Student: The target is cellular retinoic acid-binding protein 1, which carries retinoic acid inside cells. Where does our 74-residue minibinder sit on it?

Target sequence: MTFNGTWKVERNDNYDKFMEQMGINLVKRKLAAHDNLKMTIEQSGDTFHVKEHSNFRNLDIDFTLGVTFEYSLADGTDVSGSWTIEGDMMKGVFVRKDNGKQLTTTRVVQGDELIQSYSYDGVDAKRIFKRS

Starting binder: DELSEEDKELIKEYKKEIRKLFKELREMYEDNPEKRKIFRNLMKEAMEFPVDVLKEFLENLKPVYKEFYKEYYQ

Co-folded model of the target and the binder:
Amino acid sequence: MTFNGTWKVERNDNYDKFMEQMGINLVKRKLAAHDNLKMTIEQSGDTFHVKEHSNFRNLDIDFTLGVTFEYSLADGTDVSGSWTIEGDMMKGVFVRKDNGKQLTTTRVVQGDELIQSYSYDGVDAKRIFKRS
Amino acid sequence: DELSEEDKELIKEYKKEIRKLFKELREMYEDNPEKRKIFRNLMKEAMEFPVDVLKEFLENLKPVYKEFYKEYYQ
Repeated sequence: MTFNGTWKVERNDNYDKFMEQMGINLVKRKLAAHDNLKMTIEQSGDTFHVKEHSNFRNLDIDFTLGVTFEYSLADGTDVSGSWTIEGDMMKGVFVRKDNGKQLTTTRVVQGDELIQSYSYDGVDAKRIFKRS
Repeated sequence: DELSEEDKELIKEYKKEIRKLFKELREMYEDNPEKRKIFRNLMKEAMEFPVDVLKEFLENLKPVYKEFYKEYYQ
């Protein structure tokens, strides 16, 4: 199975509640709900190039599996952490710099879907992407 | 109907300010039909909020509007 490709968000599960728990402003959450996100993943060995593009978000990140890096979430929150692969699951464990709390993210490909799960402060959410 | 005259006036004032801010946002992005569509759809959704949600929405819209204004004009 491969994470490579272009992925378009199709549906969310509990994502508004997750964003609220992260402290994201009501209007920003509503903008995200109306937005269309594409995510392009390019893997070469242990190195990933991930691009997120939408009307209100442009993010290009490069990372190597197991190597700690820093980036900013959509709302400007700075996090530090890394991605690993455990079997068929890509797992990201990050810590928010502003409060020290952990954000856990996973990616699993199932057919033409990429399921991205989030866990933060007792709130779980999912975004389901379709291969584009 | 459960709305007091004070609530009716507050709803009117909140909606007026929300419409003004979204009009300005849409003008900033006149050449971006997708952003303009999103701002219009969100404004339409907000017009259906009860008075307490309308107030919260406006309070949250002001700083977001300022972020867009700063980005666009600076």

Tutor: Its second and third helices cover the target's helical Leu26, Val27, Lys28, Lys30, Leu31 and His34, along with nearby loop residues including Asn25, Asn55 and Phe56. All structures and binding effects here are computed, not measured.

Student: What happens with binder Ile38 to Met and Glu45 to Val?

Tutor: The modelled interaction gets much weaker, and the mutant cannot be placed reliably. Ile38 lies against target His34, Asn55 and Phe56, while Glu45 makes a salt bridge with Lys30 and a hydrogen bond to His34. Valine can form neither bond, and flexible methionine may fit less snugly.

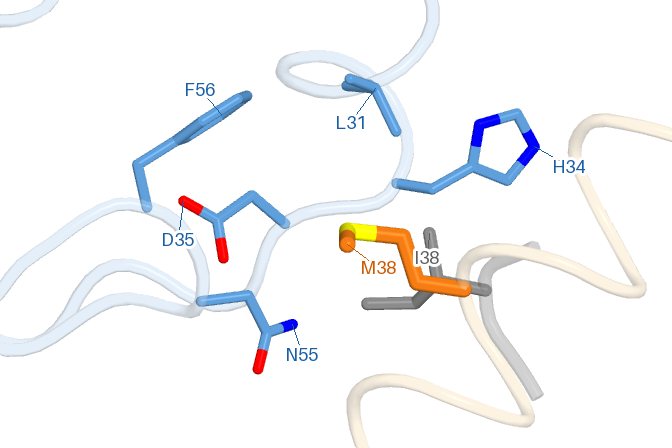
Binder Ile38 to Met near target His34, Asn55 and Phe56, with the old side chain gray, the new one orange and target residues blue. The close-ups each come from a single predicted structure, whose polar contacts are dashed; some don't hold up in repeat predictions, and the text doesn't count them.

Student: And Glu56 to Met with Leu61 to Ala?

Tutor: Predicted binding weakens sharply, leaving the pose uncertain. In the binder's third helix, Glu56 touches target Leu26 and Leu61 touches Val27. Alanine probably leaves a gap, though either mutation could be responsible.

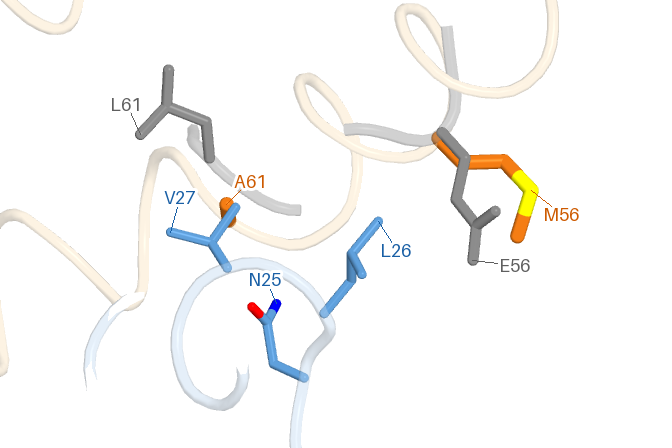
Glu56 to Met and Leu61 to Ala, overlaid on the earlier pose, near target Leu26 and Val27.

Student: What about Phe39 to Asp with Pro63 to Gly?

Tutor: The result is a far weaker modelled interaction, with no dependable placement. Binder Phe39 meets target Leu31 and Phe56, an oily patch where aspartate's charge would be costly to bury. Pro63 only grazes target Asn25, but glycine could loosen its helix.

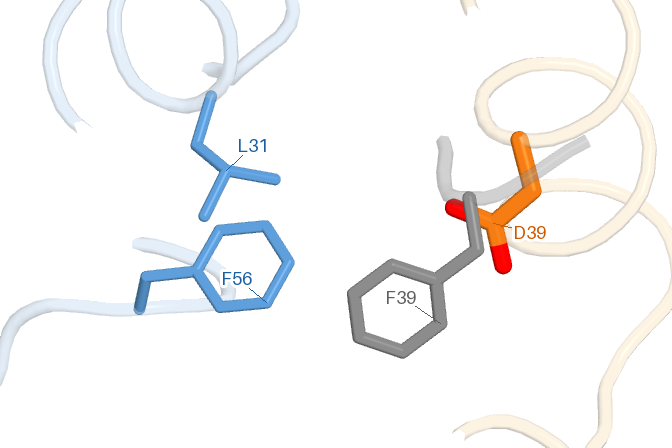
Phe39 to Asp, overlaid on the earlier pose, beside target Leu31 and Phe56.

Student: Suppose Leu42 goes to Gln and Glu56 to Arg?

Tutor: Computed binding falls steeply, and no clear pose emerges. Binder Leu42 nestles among target Lys30, Leu31 and His34, where a polar amide may lack partners. Arginine also reverses the charge beside target Leu26, close to several lysines.

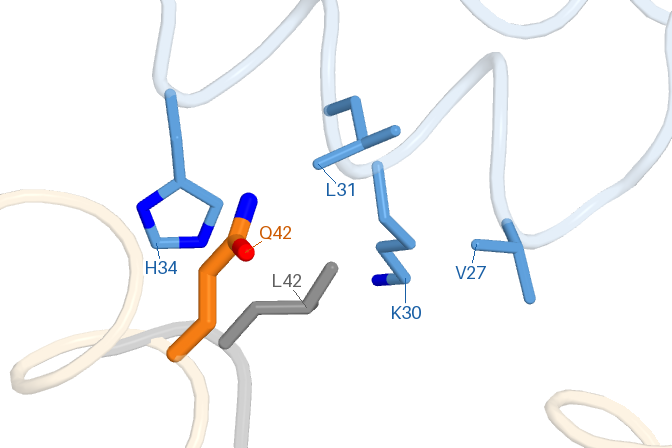
Leu42 to Gln, overlaid on the earlier pose, among target Lys30, Leu31 and His34.

Student: How does Glu45 to Lys with Val64 to Pro fare?

Tutor: It greatly weakens the modelled interaction, and the docking is unresolved. Lysine would repel target Lys30, which glutamate attracts. Binder Val64 rests against target Val27 and Lys28, and proline there could distort the helix.

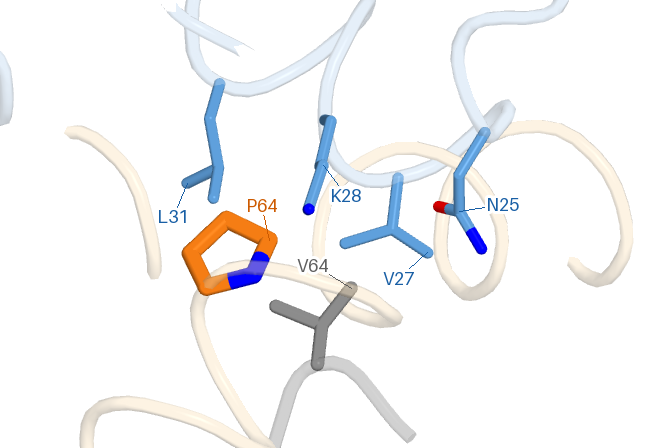
Val64 to Pro, overlaid on the earlier pose, near target Val27 and Lys28.

Student: What do Glu34 to Gly and Asn60 to Asp do?

Tutor: The modelled interaction gets stronger, so this mutant becomes the working design. Binder position 34 just brushes target Asn55 either way. Asp60 keeps its backbone hydrogen bond to target Asn25, its bond to Leu26's backbone and its contact with Val27, but gives up Asn60's other bond to Asn25 and its snug fit against Leu26. Binder Ile38 also reaches target Asp35. A negative charge may suit the start of the target's helix, but neither mutation is tested alone.

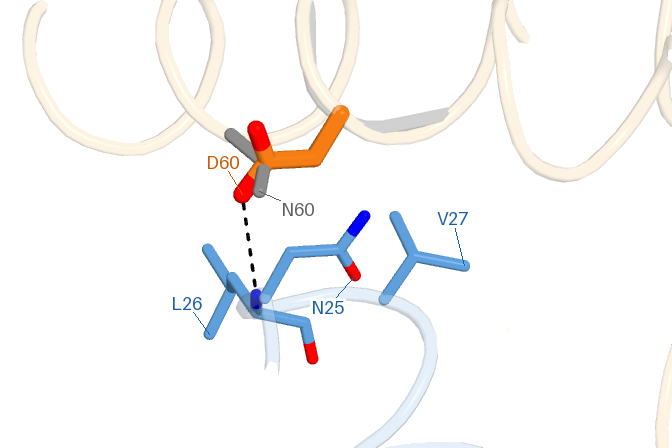
Asn60 to Asp beside target Asn25, Leu26 and Val27.

Student: From there, what about Glu56 to Tyr and Val64 to Trp?

Tutor: Predicted binding is much weaker, without a trustworthy pose. Large rings replace the side chains touching target Leu26, Val27 and Lys28, and plausibly crowd that helix.

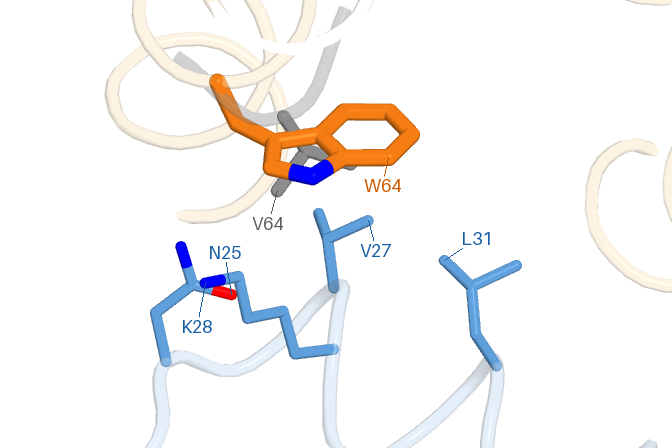
Val64 to Trp, overlaid on the earlier pose, near target Val27 and Lys28.

Student: And Phe57 to Tyr with Val64 to Ile?

Tutor: The modelled interaction weakens greatly, and the binder's position is uncertain. Binder Phe57 covers target Leu26 and Val27, and Val64 also meets Val27. An added hydroxyl and an added carbon are small changes, so the fit may be tight, although the contacts don't settle the cause.

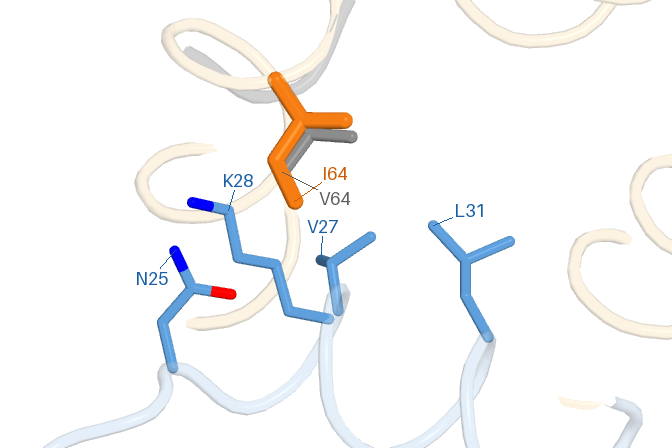
Val64 to Ile near target Val27 and Lys28.

Student: What follows from Phe57 to Val and Asp60 to Gly?

Tutor: A large loss in predicted strength. Val57 hardly reaches target Leu26 and Val27, Gly60 loses the hydrogen bonds to Asn25 and Leu26, and binder Phe68 leaves target Leu31. Shrinking both side chains seems to loosen the third helix's hold.

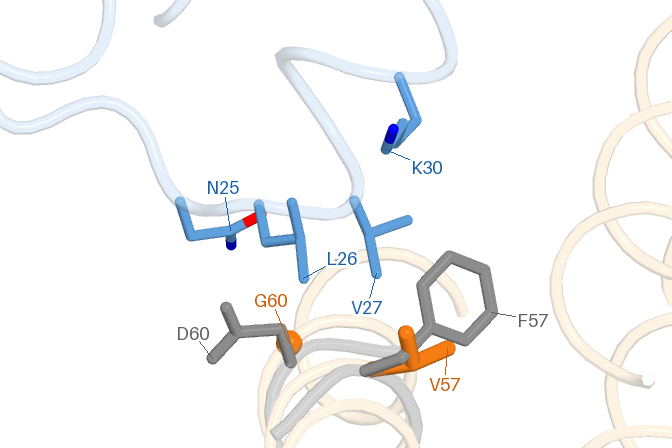
Phe57 to Val and Asp60 to Gly near target Asn25, Leu26 and Val27.

Student: How about Gly34 to Tyr with Ile38 to Phe?

Tutor: The modelled interaction ends up far weaker. Binder Tyr34 gains hydrogen bonds to target Asn36, Asn55 and the backbone of His34. Phe38 keeps His34 and Phe56 and reaches Leu31, but loses Asp35 and Asn55. Meanwhile, binder Lys35 leaves target Asn55, and Phe39 leaves Leu31. The rings may displace their neighbours, costing more than the new bonds repay.

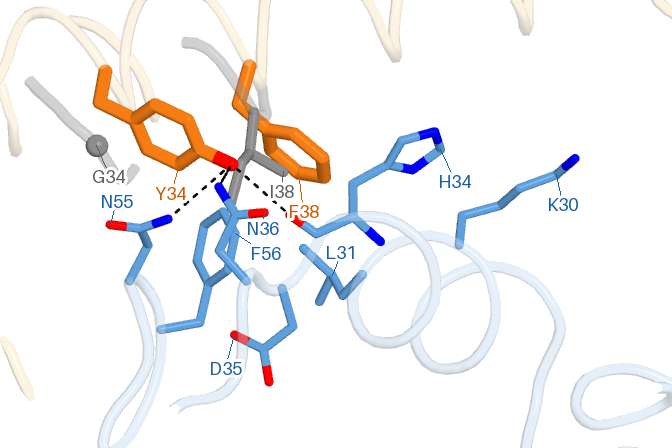
Gly34 to Tyr and Ile38 to Phe near target Leu31, His34, Asn36, Asn55 and Phe56.

Student: And Phe39 to Ile with Leu61 to His?

Tutor: Computed binding drops a long way, with no credible placement. Isoleucine may not span target Leu31 and Phe56 as the ring does, and histidine brings polarity to oily Val27.

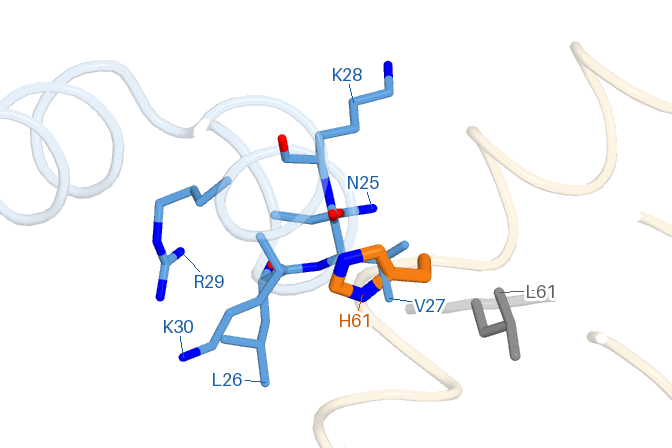
Leu61 to His, overlaid on the earlier pose, near target Val27.

Student: What of Leu42 to Tyr and Glu45 to Ile?

Tutor: Much weaker is the prediction, and the pose is in doubt. Tyrosine may be too large for the space among target Lys30, Leu31 and His34, while isoleucine cannot make glutamate's bonds to Lys30 and His34.

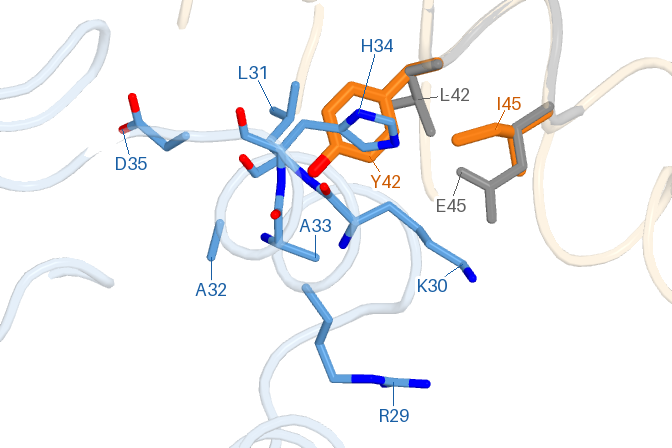
Leu42 to Tyr and Glu45 to Ile, overlaid on the earlier pose, near target Lys30, Leu31 and His34.

Student: What happens with Leu42 to Asn and Glu67 to Ala?

Tutor: This pair weakens the modelled interaction severely and yields no reliable arrangement. Asparagine puts a polar group by target Leu31, and alanine removes binder Glu67's salt bridge with target Lys28.

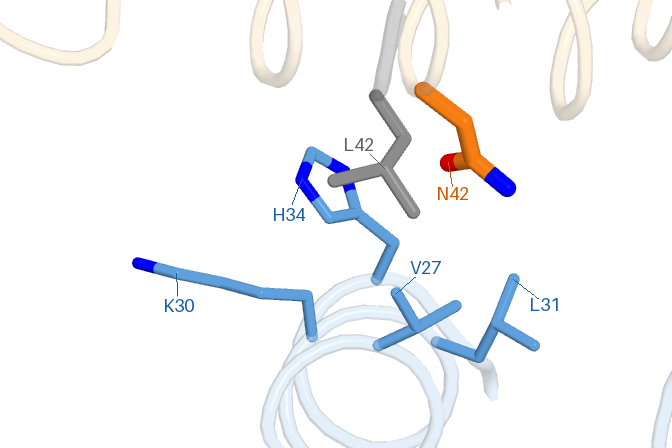
Leu42 to Asn, overlaid on the earlier pose, among target Lys30, Leu31 and His34.

Student: And Ser4 to Thr with Leu42 to Val?

Tutor: Predicted binding gets stronger, and both mutations enter the working design. Val42 retains target Lys30, Leu31 and His34, and binder Ile38 now touches Leu31 too. A smaller nonpolar side chain may let the helix settle closer. Binder position 4 has no lasting target contact before or after, so valine is the likelier cause, though it isn't isolated.

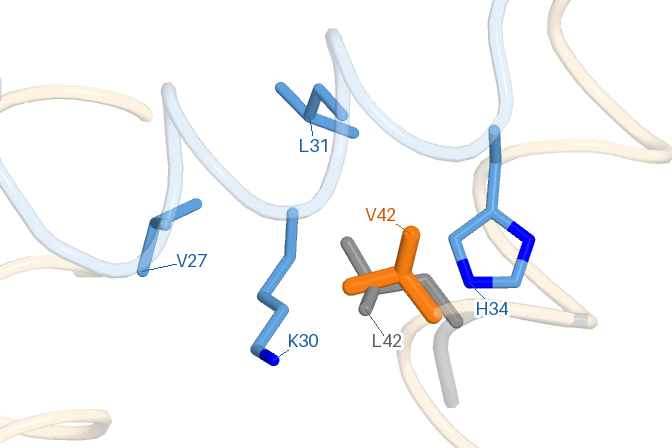
Leu42 to Val among target Lys30, Leu31 and His34.

Student: What about Lys35 to Ser with Glu45 to Asp?

Tutor: The modelled interaction gets weaker. Binder Ser35 keeps target Phe56 and trades lysine's close fit against Asn55 for a hydrogen bond to its backbone. Asp45 still bonds to target His34 but loses Lys30, salt bridge included, suggesting that length matters as well as charge.

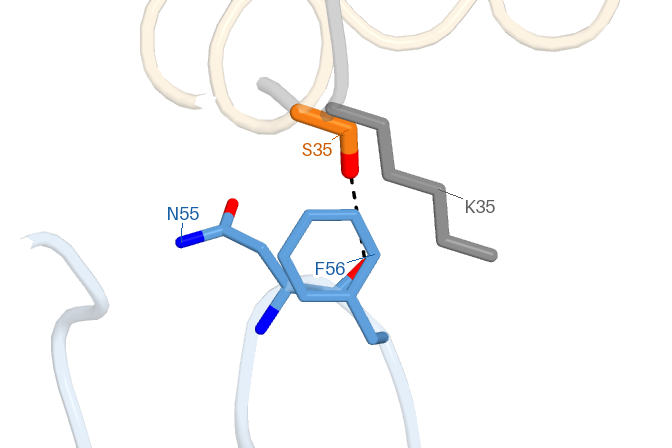
Lys35 to Ser beside target Asn55 and Phe56.

Student: And Asn32 to His with Glu67 to Asp?

Tutor: Predicted strength is essentially unchanged, so the working design stays. In a binder loop, His32 rests against target Asn55, which asparagine only skims, while Asp67 loses the salt bridge with target Lys28. The effects may cancel, or both may be small.

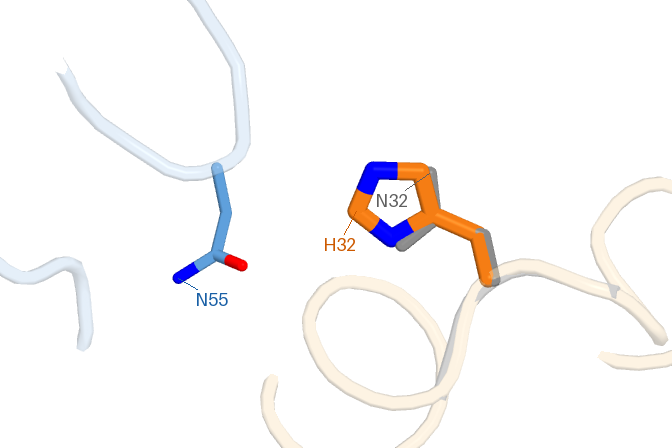
Asn32 to His beside target Asn55.

Student: Which design comes out best overall?

Tutor: The one carrying Ser4 to Thr, Glu34 to Gly, Leu42 to Val and Asn60 to Asp. It has a confidently modelled interface and stronger predicted binding than the start.

Final binder: DELTEEDKELIKEYKKEIRKLFKELREMYEDNPGKRKIFRNVMKEAMEFPVDVLKEFLEDLKPVYKEFYKEYYQ

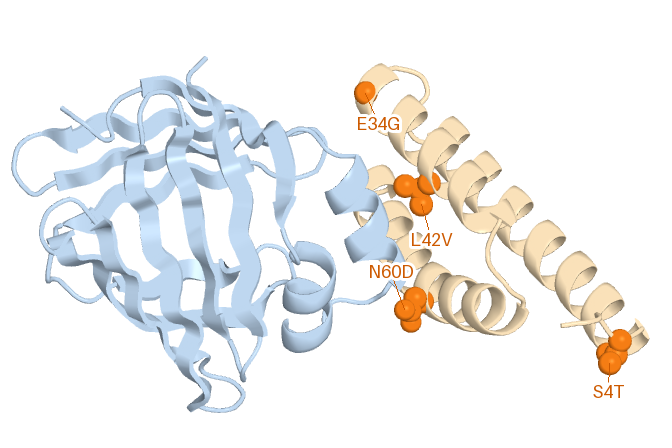
The final complex, with the target pale blue, the binder pale orange and side chains that differ from the start as orange spheres.

Student: So what does this target want from a binder?

Tutor: The predictions favor a close-fitting nonpolar core: binder Ile38, Phe39, Val42 and Phe68 around target Leu31, with all but Val42 also meeting Phe56, and binder Phe57, Leu61 and Val64 around target Val27. At the rim, they favor Asp60 at target Asn25 and Leu26, and Glu45, long enough to reach both Lys30 and His34. Glu67's salt bridge looks more negotiable.

Since mutations come in pairs, single-position lessons remain inferences. The pattern argues against polar groups in the core, extra bulk at binder positions 38, 42 and 64, shrinking 57, 60 or 61, proline at 64, and removing the negative charge at 45.